Here is our target, a bacterial DUF433 domain-containing protein: MENINLKTLIERITLNADVCHGKPTIRNMRYPVDMILDLLASGMSFDEIKEDYPSIEDADILACLAFASRLTQVKTIQRLVV

And here is our starting binder, an antibody Fv: VH: EVQLVESGGGLIQPGGSLRLSCAASGLTKGILAMSWVRQAPGKGLEWVSVIYEQGNTHYADSVKGRFTISRDNSKNTLYLQMNSLRAEDTAVYYCARGRSLSSSWGQGTLVTVSS VL: DIQMTQSPSSLSASVGDRVTITCQASQDIYDQLNWYQQKPGKAPKLLIYDADRLHTGVPSRFSGSGSGTDFTFTISSLQPEDIATYYCQQAYVLPLTFGQGTRLEIK

The predicted pose of the binder on its target:
Amino acid sequence: MENINLKTLIERITLNADVCHGKPTIRNMRYPVDMILDLLASGMSFDEIKEDYPSIEDADILACLAFASRLTQVKTIQRLVV
Amino acid sequence: EVQLVESGGGLIQPGGSLRLSCAASGLTKGILAMSWVRQAPGKGLEWVSVIYEQGNTHYADSVKGRFTISRDNSKNTLYLQMNSLRAEDTAVYYCARGRSLSSSWGQGTLVTVSS
Amino acid sequence: DIQMTQSPSSLSASVGDRVTITCQASQDIYDQLNWYQQKPGKAPKLLIYDADRLHTGVPSRFSGSGSGTDFTFTISSLQPEDIATYYCQQAYVLPLTFGQGTRLEIK
Repeated sequence: MENINLKTLIERITLNADVCHGKPTIRNMRYPVDMILDLLASGMSFDEIKEDYPSIEDADILACLAFASRLTQVKTIQRLVV
Repeated sequence: EVQLVESGGGLIQPGGSLRLSCAASGLTKGILAMSWVRQAPGKGLEWVSVIYEQGNTHYADSVKGRFTISRDNSKNTLYLQMNSLRAEDTAVYYCARGRSLSSSWGQGTLVTVSS
Repeated sequence: DIQMTQSPSSLSASVGDRVTITCQASQDIYDQLNWYQQKPGKAPKLLIYDADRLHTGVPSRFSGSGSGTDFTFTISSLQPEDIATYYCQQAYVLPLTFGQGTRLEIK
């Protein structure tokens, strides 16, 4: 069984002003974290996401989830449905 | 090589029903996301629906409540059940692999809704 | 829903010309844009995905560029077999949406 380290996974998430206007992305690639999270929420499996985006690995998808988990630990959480 | 073959198109009166099939072959990972896209004669392309391997479905607003996407994994076949058909549903219907439509497409099957 | 607007709706060009087609999204779609070629009576054929990546087997005279809301498709040297209608399509969010198409003819 693979050990999951949230801090190691979160390191795959990058904030680079020159990539996607500084939005969170995966490993400085042109894939924004919010897009991956929305695909999961719509019911896509990891394999379906990787078929759409062959350069993405399972750990990248898990990194998006770990990033979102850390965001829920901030002192203010706003409703995400607009 | 993944190959997709649509069938079940034809002429139907408004208010009628029709079921389209899309047979998939050459799958190496089993059935994953599958989509329907349509094109009215002489017009542009319109996404219709997608089904994911775990059964989640999504529809264009123009077909919600009238069309149902489904699949039979034992036959590697995708279906589109079209009810309460309208003249504006007249189109060639394509099946495509994946959500993004950037993979295999079928050849299309024509549905004509006319009195 | 994200609206995709192509320009021009039609154009004529000579063999060997550089052809440019543009596509504008009504909101940021990052690089999630596909370009398709469609010949009469045939299914659309994917040429470009992720805005600038050439699909397998597609000639190198085809290219794409752009990100965010403004995208460009280019044929560097038009060939007779390139007569077709071209579509852009956003792959960012459901419902997936297409541009209205650009009909390309040879003079």

The site on the target is largely acidic, with Asp47, Glu48, Glu51 and Asp52 in helices, a loop from Gly43 to Ser45 beside them, and hydrophobic surface at Leu39 and Met44. The heavy chain covers this region, while the light chain reaches the target's Arg30 to Met35. Numbering is sequential along each chain, not an antibody scheme.

Every structure and outcome here is a model's prediction, plausible but never measured. We compare each mutant with the working design, the best so far, which changes only when I say so.

## Mutant 1

With heavy-chain Ser102→Arg/light-chain Tyr30→Leu, the binder is predicted to bind more readily. The serine had no lasting contact, whereas the arginine hydrogen-bonds to the backbone of target Asp52. The leucine stays against target Pro32 but gives up the tyrosine's contacts with Cys20 and Lys23. We cannot split the credit, and both mutations enter the working design.

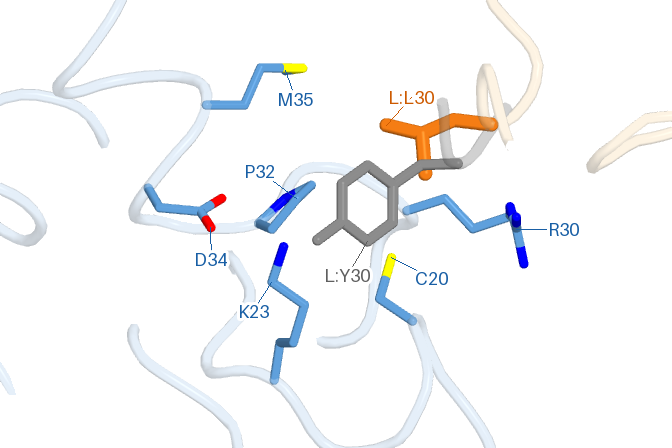
Light-chain Tyr30→Leu near target Cys20, Lys23 and Pro32, with the old side chain gray, the new one orange and the target's residues blue. Here and below, any dashes link polar atoms that lie close in one sampled model; a bond that most other predictions lack is treated as absent in the text.

## Mutant 2

For heavy-chain Tyr52→Leu, predicted affinity declines sharply. The tyrosine lies across target Ser42, Gly43, Met44 and Glu48, and leucine reaches only Gly43 and Met44. This stretch probably needs the breadth of the ring.

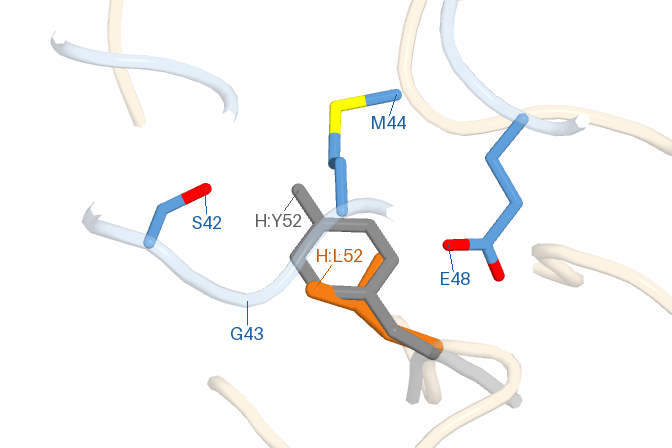
Heavy-chain Tyr52→Leu beside target Ser42, Gly43, Met44 and Glu48.

## Mutant 3

What heavy-chain Gly98→Ala produces, in the model, is tighter binding. Glycine only grazes target Glu51, while alanine rests against it, and neighbouring heavy-chain Arg99 regains a hydrogen bond to target Tyr53. The methyl group may fill a gap and steady the loop. We keep it.

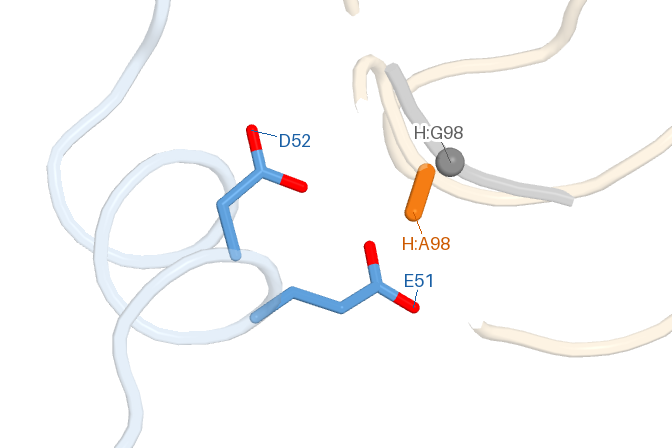
Heavy-chain Gly98→Ala beside target Glu51 and Asp52.

## Mutant 4

The heavy-chain Arg99→Trp/light-chain Gln32→Val mutant seems to have far lower predicted affinity than the working design. Tryptophan still covers target Leu39 and Met44 but loses the arginine's salt bridge to Asp52. Both original residues also hydrogen-bond to target Tyr53, and neither replacement does, so either mutation could be responsible.

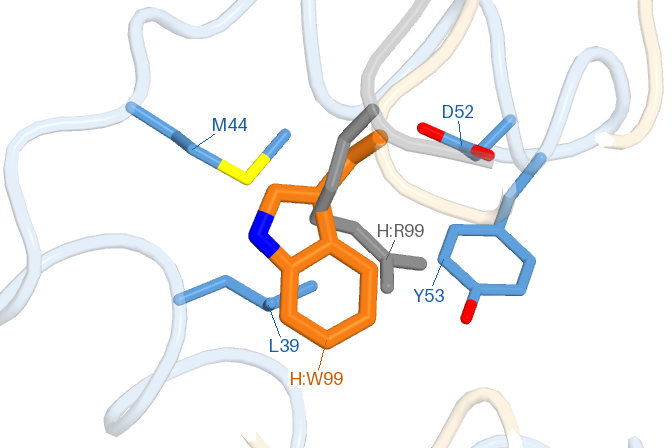
Heavy-chain Arg99→Trp among target Leu39, Met44, Asp52 and Tyr53.

## Mutant 5

Introduced into this binder, heavy-chain Ser100→Lys is about neutral for predicted binding. Serine hydrogen-bonds to target Asp52; lysine bonds to that residue's backbone and leans on Tyr53, forming no salt bridge. It looks like an even trade, and the serine stays.

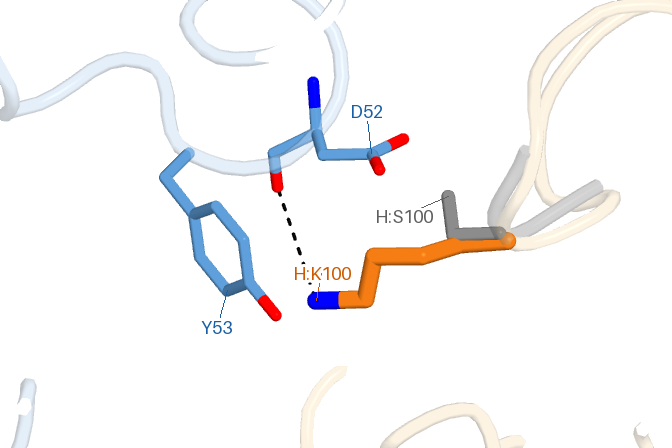
Heavy-chain Ser100→Lys beside target Asp52 and Tyr53.

## Mutant 6

Carrying heavy-chain Ala98→Gly/Arg102→Phe, the binder is expected to bind far less readily. The alanine's contact with target Glu51 disappears, as does the arginine's hold on Asp52 and Pro54. Neither replacement settles on the target, and the pose shifts. We cannot apportion the damage from this pair alone.

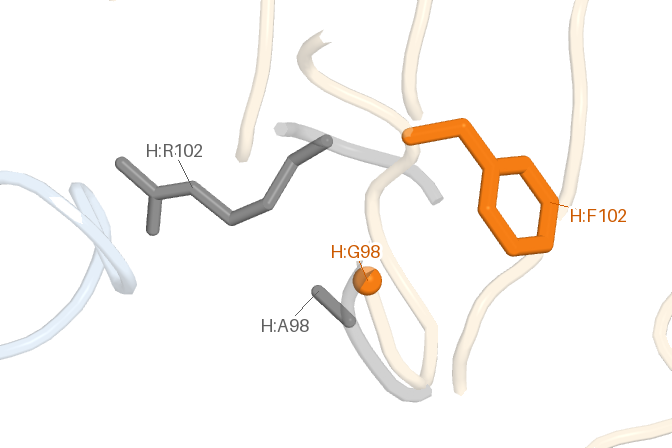
Heavy-chain Ala98→Gly/Arg102→Phe, with the old binder laid onto the new pose and no target residue near enough to draw.

## Mutant 7

For heavy-chain Arg99→Ile, computed affinity falls steeply. Isoleucine keeps target Met44 and makes a backbone hydrogen bond to Asp52, but the salt bridge, the Tyr53 bond and the Leu39 contact all go. A short hydrophobic side chain apparently does only part of arginine's job.

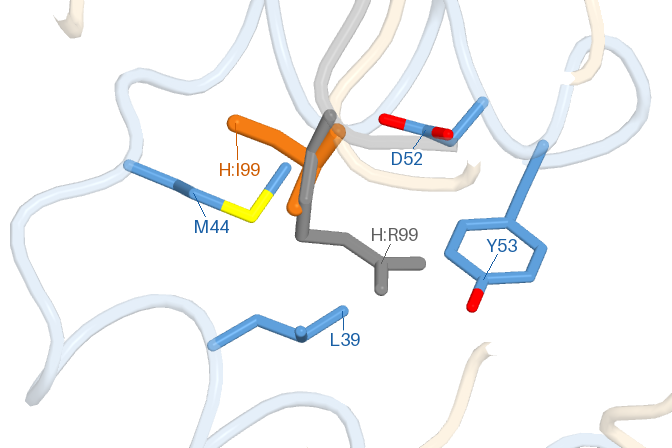
Heavy-chain Arg99→Ile among target Leu39, Met44, Asp52 and Tyr53.

## Mutant 8

Heavy-chain Arg99→Tyr produces much weaker modelled binding. The ring reaches both target Leu39 and Met44, yet the Asp52 salt bridge and Tyr53 hydrogen bond are again missing. Every replacement so far shares that loss, which suggests that arginine's charged tip is what matters.

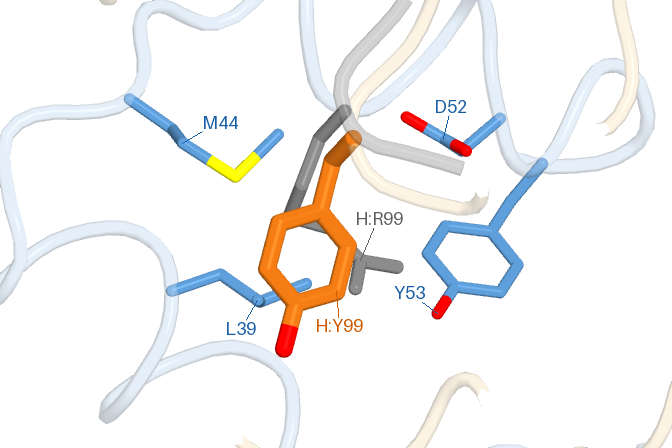
Heavy-chain Arg99→Tyr among target Leu39, Met44, Asp52 and Tyr53.

## Mutant 9

With heavy-chain Arg102→Tyr, predicted affinity appears far lower than the working design's. Arginine bonds to the backbone of target Asp52 and lies against Pro54, while tyrosine finds no stable partner. A flexible, positive side chain plausibly suits this acidic edge better than a rigid ring.

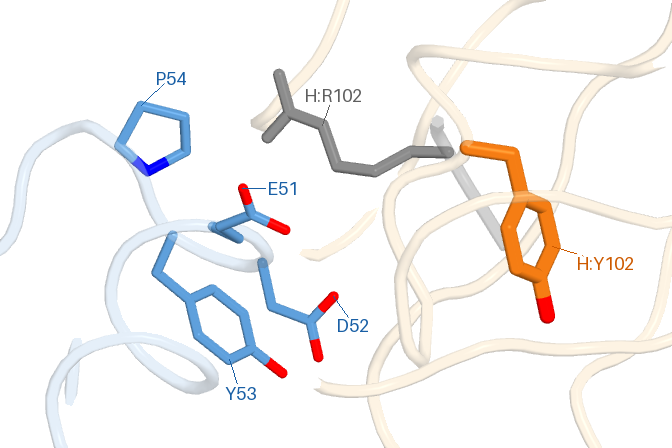
Heavy-chain Arg102→Tyr near target Glu51, Asp52, Tyr53 and Pro54.

## Mutant 10

Heavy-chain Leu32→Trp is a major setback for predicted binding. Both side chains sit against target Asp47 and Glu48, though heavy-chain Glu53 now stops packing against target Ser45. The contacts explain little, but the bulky ring may disturb the fit nearby.

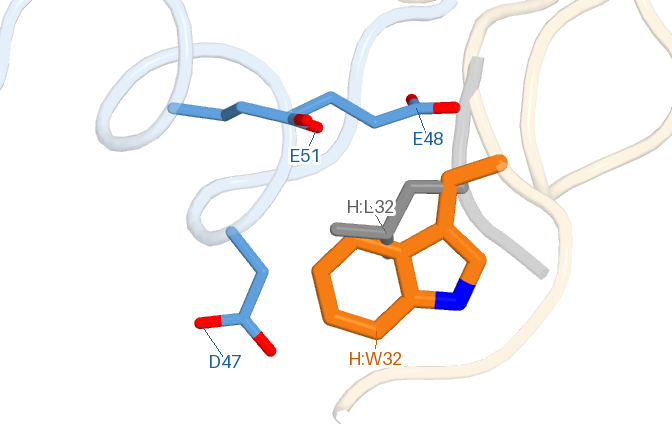
Heavy-chain Leu32→Trp facing target Asp47, Glu48 and Glu51.

## Mutant 11

Given heavy-chain Asn56→Arg, the binder is predicted to engage the target more readily. Old and new residues both touch target Gly43, and heavy-chain Leu32 regains contact with target Glu51. No new salt bridge appears, so any benefit from positive charge near an acidic surface is an inference. The arginine joins the working design.

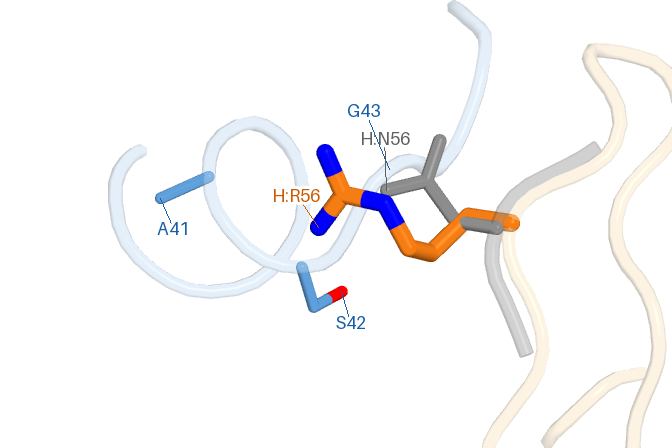
Heavy-chain Asn56→Arg beside target Ala41, Ser42 and Gly43.

## Mutant 12

For heavy-chain Arg102→Phe, now on its own, expected affinity drops a long way. Like tyrosine, phenylalanine lets go of target Asp52 and Pro54. A new salt bridge from heavy-chain Lys29 to target Asp47 evidently does not compensate.

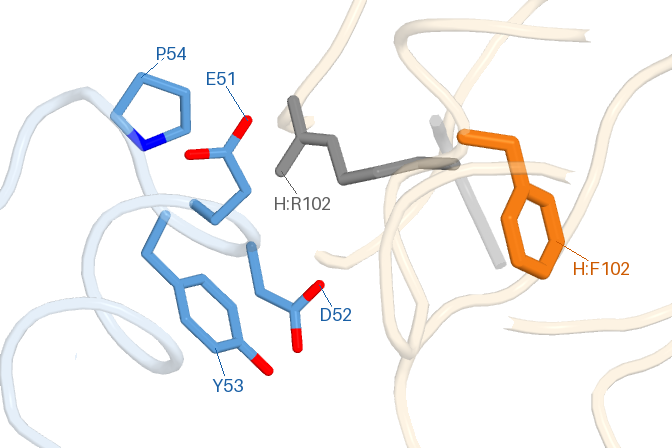
Heavy-chain Arg102→Phe near target Glu51, Asp52, Tyr53 and Pro54.

## Mutant 13

What heavy-chain Leu32→Pro/light-chain Leu30→Val gives us is far weaker predicted binding. The heavy-chain leucine spans target Asp47, Glu48 and Glu51, whereas proline only brushes the glutamates. The valine preserves the contact with target Pro32. That makes the heavy-chain mutation the likelier cause, though it is not isolated.

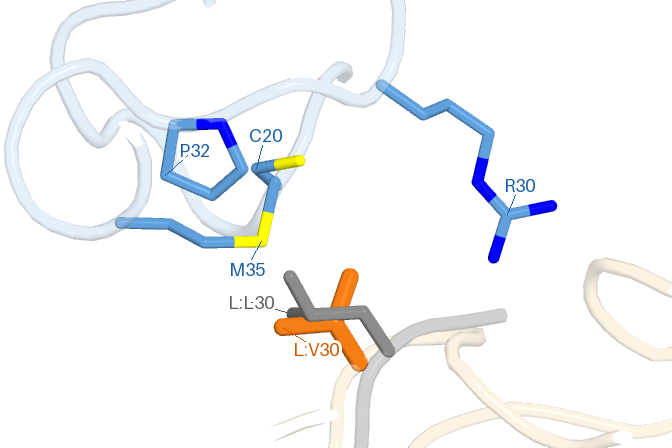
Light-chain Leu30→Val near target Cys20, Arg30, Pro32 and Met35.

## Mutant 14

The heavy-chain Leu32→Arg/light-chain Asp28→Asn mutant also comes out far below the working design in computed affinity. Arginine gains a salt bridge to target Asp47 but loses the leucine's contact with Glu51. The light-chain residue scarcely meets target His21 in either form. Whichever mutation is responsible, an added salt bridge is no guarantee.

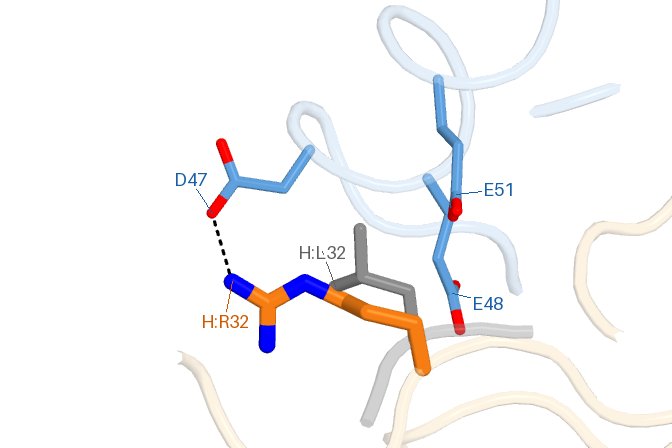
Heavy-chain Leu32→Arg facing target Asp47, Glu48 and Glu51.

## Mutant 15

Introduced alone, heavy-chain Leu32→Phe is a setback for modelled binding, though a smaller one than tryptophan was. It touches target Asp47, Glu48 and Glu51 just as leucine does, so the contacts offer no explanation. Perhaps leucine's size and shape simply fit better.

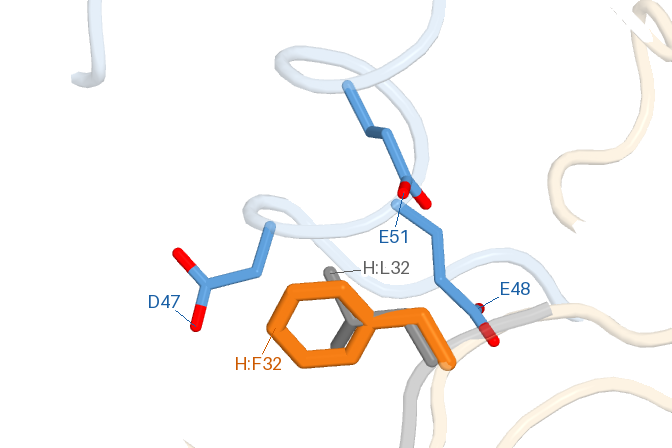
Heavy-chain Leu32→Phe facing target Asp47, Glu48 and Glu51.

## Mutant 16

With heavy-chain Gln54→Asp, the binder is predicted to bind much less readily. Glutamine skims target Gly43 and Ser45; aspartate settles against Gly43, while neighbouring heavy-chain Glu53 loses its packing on Ser45. Extra negative charge is probably unwelcome near this acidic patch.

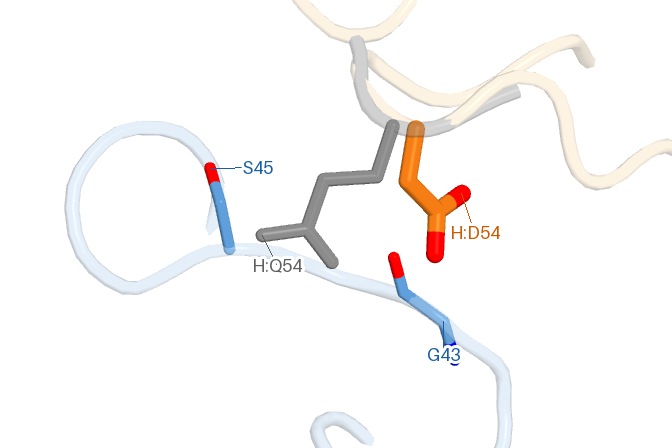
Heavy-chain Gln54→Asp beside target Gly43 and Ser45.

## Mutant 17

For heavy-chain Ala98→Pro, predicted affinity declines greatly. Proline loses the alanine's contact with target Glu51, and heavy-chain Arg99 comes away from target Leu39 and Met44. The constrained backbone probably reshapes the loop.

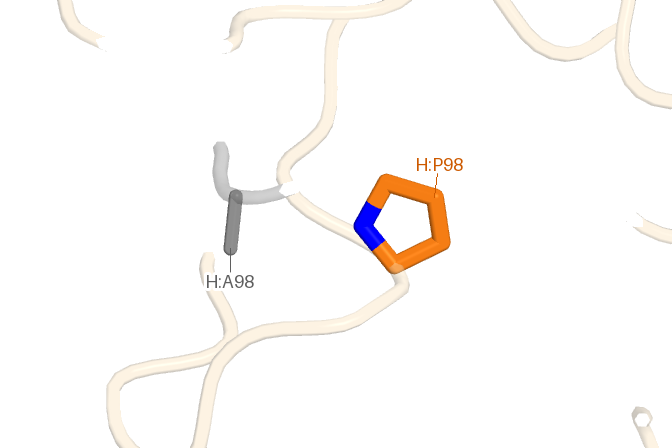
Heavy-chain Ala98→Pro, with the old binder laid onto the new pose and no target residue near enough to draw.

## What the target wants

The best design is mutant 11, carrying heavy-chain Asn56→Arg/Gly98→Ala/Ser102→Arg and light-chain Tyr30→Leu. It is predicted to bind far better than the start, with moderate confidence in the modelled interface.

Here is its sequence: VH: EVQLVESGGGLIQPGGSLRLSCAASGLTKGILAMSWVRQAPGKGLEWVSVIYEQGRTHYADSVKGRFTISRDNSKNTLYLQMNSLRAEDTAVYYCARARSLRSSWGQGTLVTVSS VL: DIQMTQSPSSLSASVGDRVTITCQASQDILDQLNWYQQKPGKAPKLLIYDADRLHTGVPSRFSGSGSGTDFTFTISSLQPEDIATYYCQQAYVLPLTFGQGTRLEIK

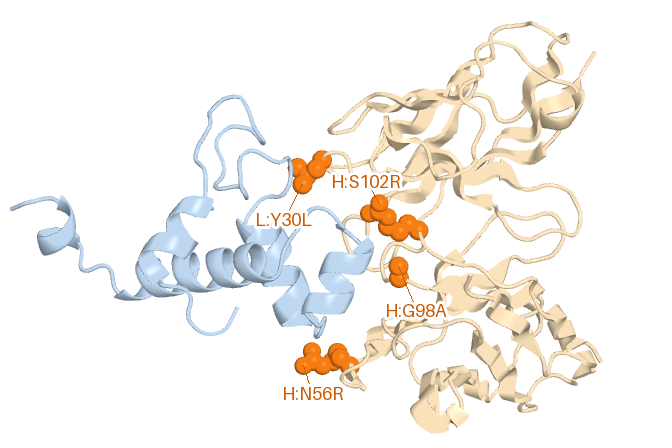
The whole final complex, with the target pale blue, the binder pale orange and side chains that differ from the start as orange spheres.

The predictions favor a third heavy-chain loop that grips the target's Glu51 to Pro54. Heavy-chain Arg99 pairs with target Asp52 while lying across Leu39 and Met44, heavy-chain Arg102 holds the backbone of the same aspartate, and a small alanine at heavy-chain 98 rests on target Glu51. Heavy-chain 100 accepts serine or lysine.

Elsewhere on the heavy chain, they favor leucine at 32 against the acidic helix, a broad tyrosine at 52 over the target's Ser42 to Met44, and arginine at 56. The light chain supplies Leu30 against target Pro32 and Gln32 bonded to target Tyr53, though neither is tested alone.

On the heavy chain, they argue against hydrophobic or aromatic substitutes for Arg99 and Arg102, rings at 32, proline at 98 and an acid at 54. Positive charge appears to suit this target, but only where the side chain also fits.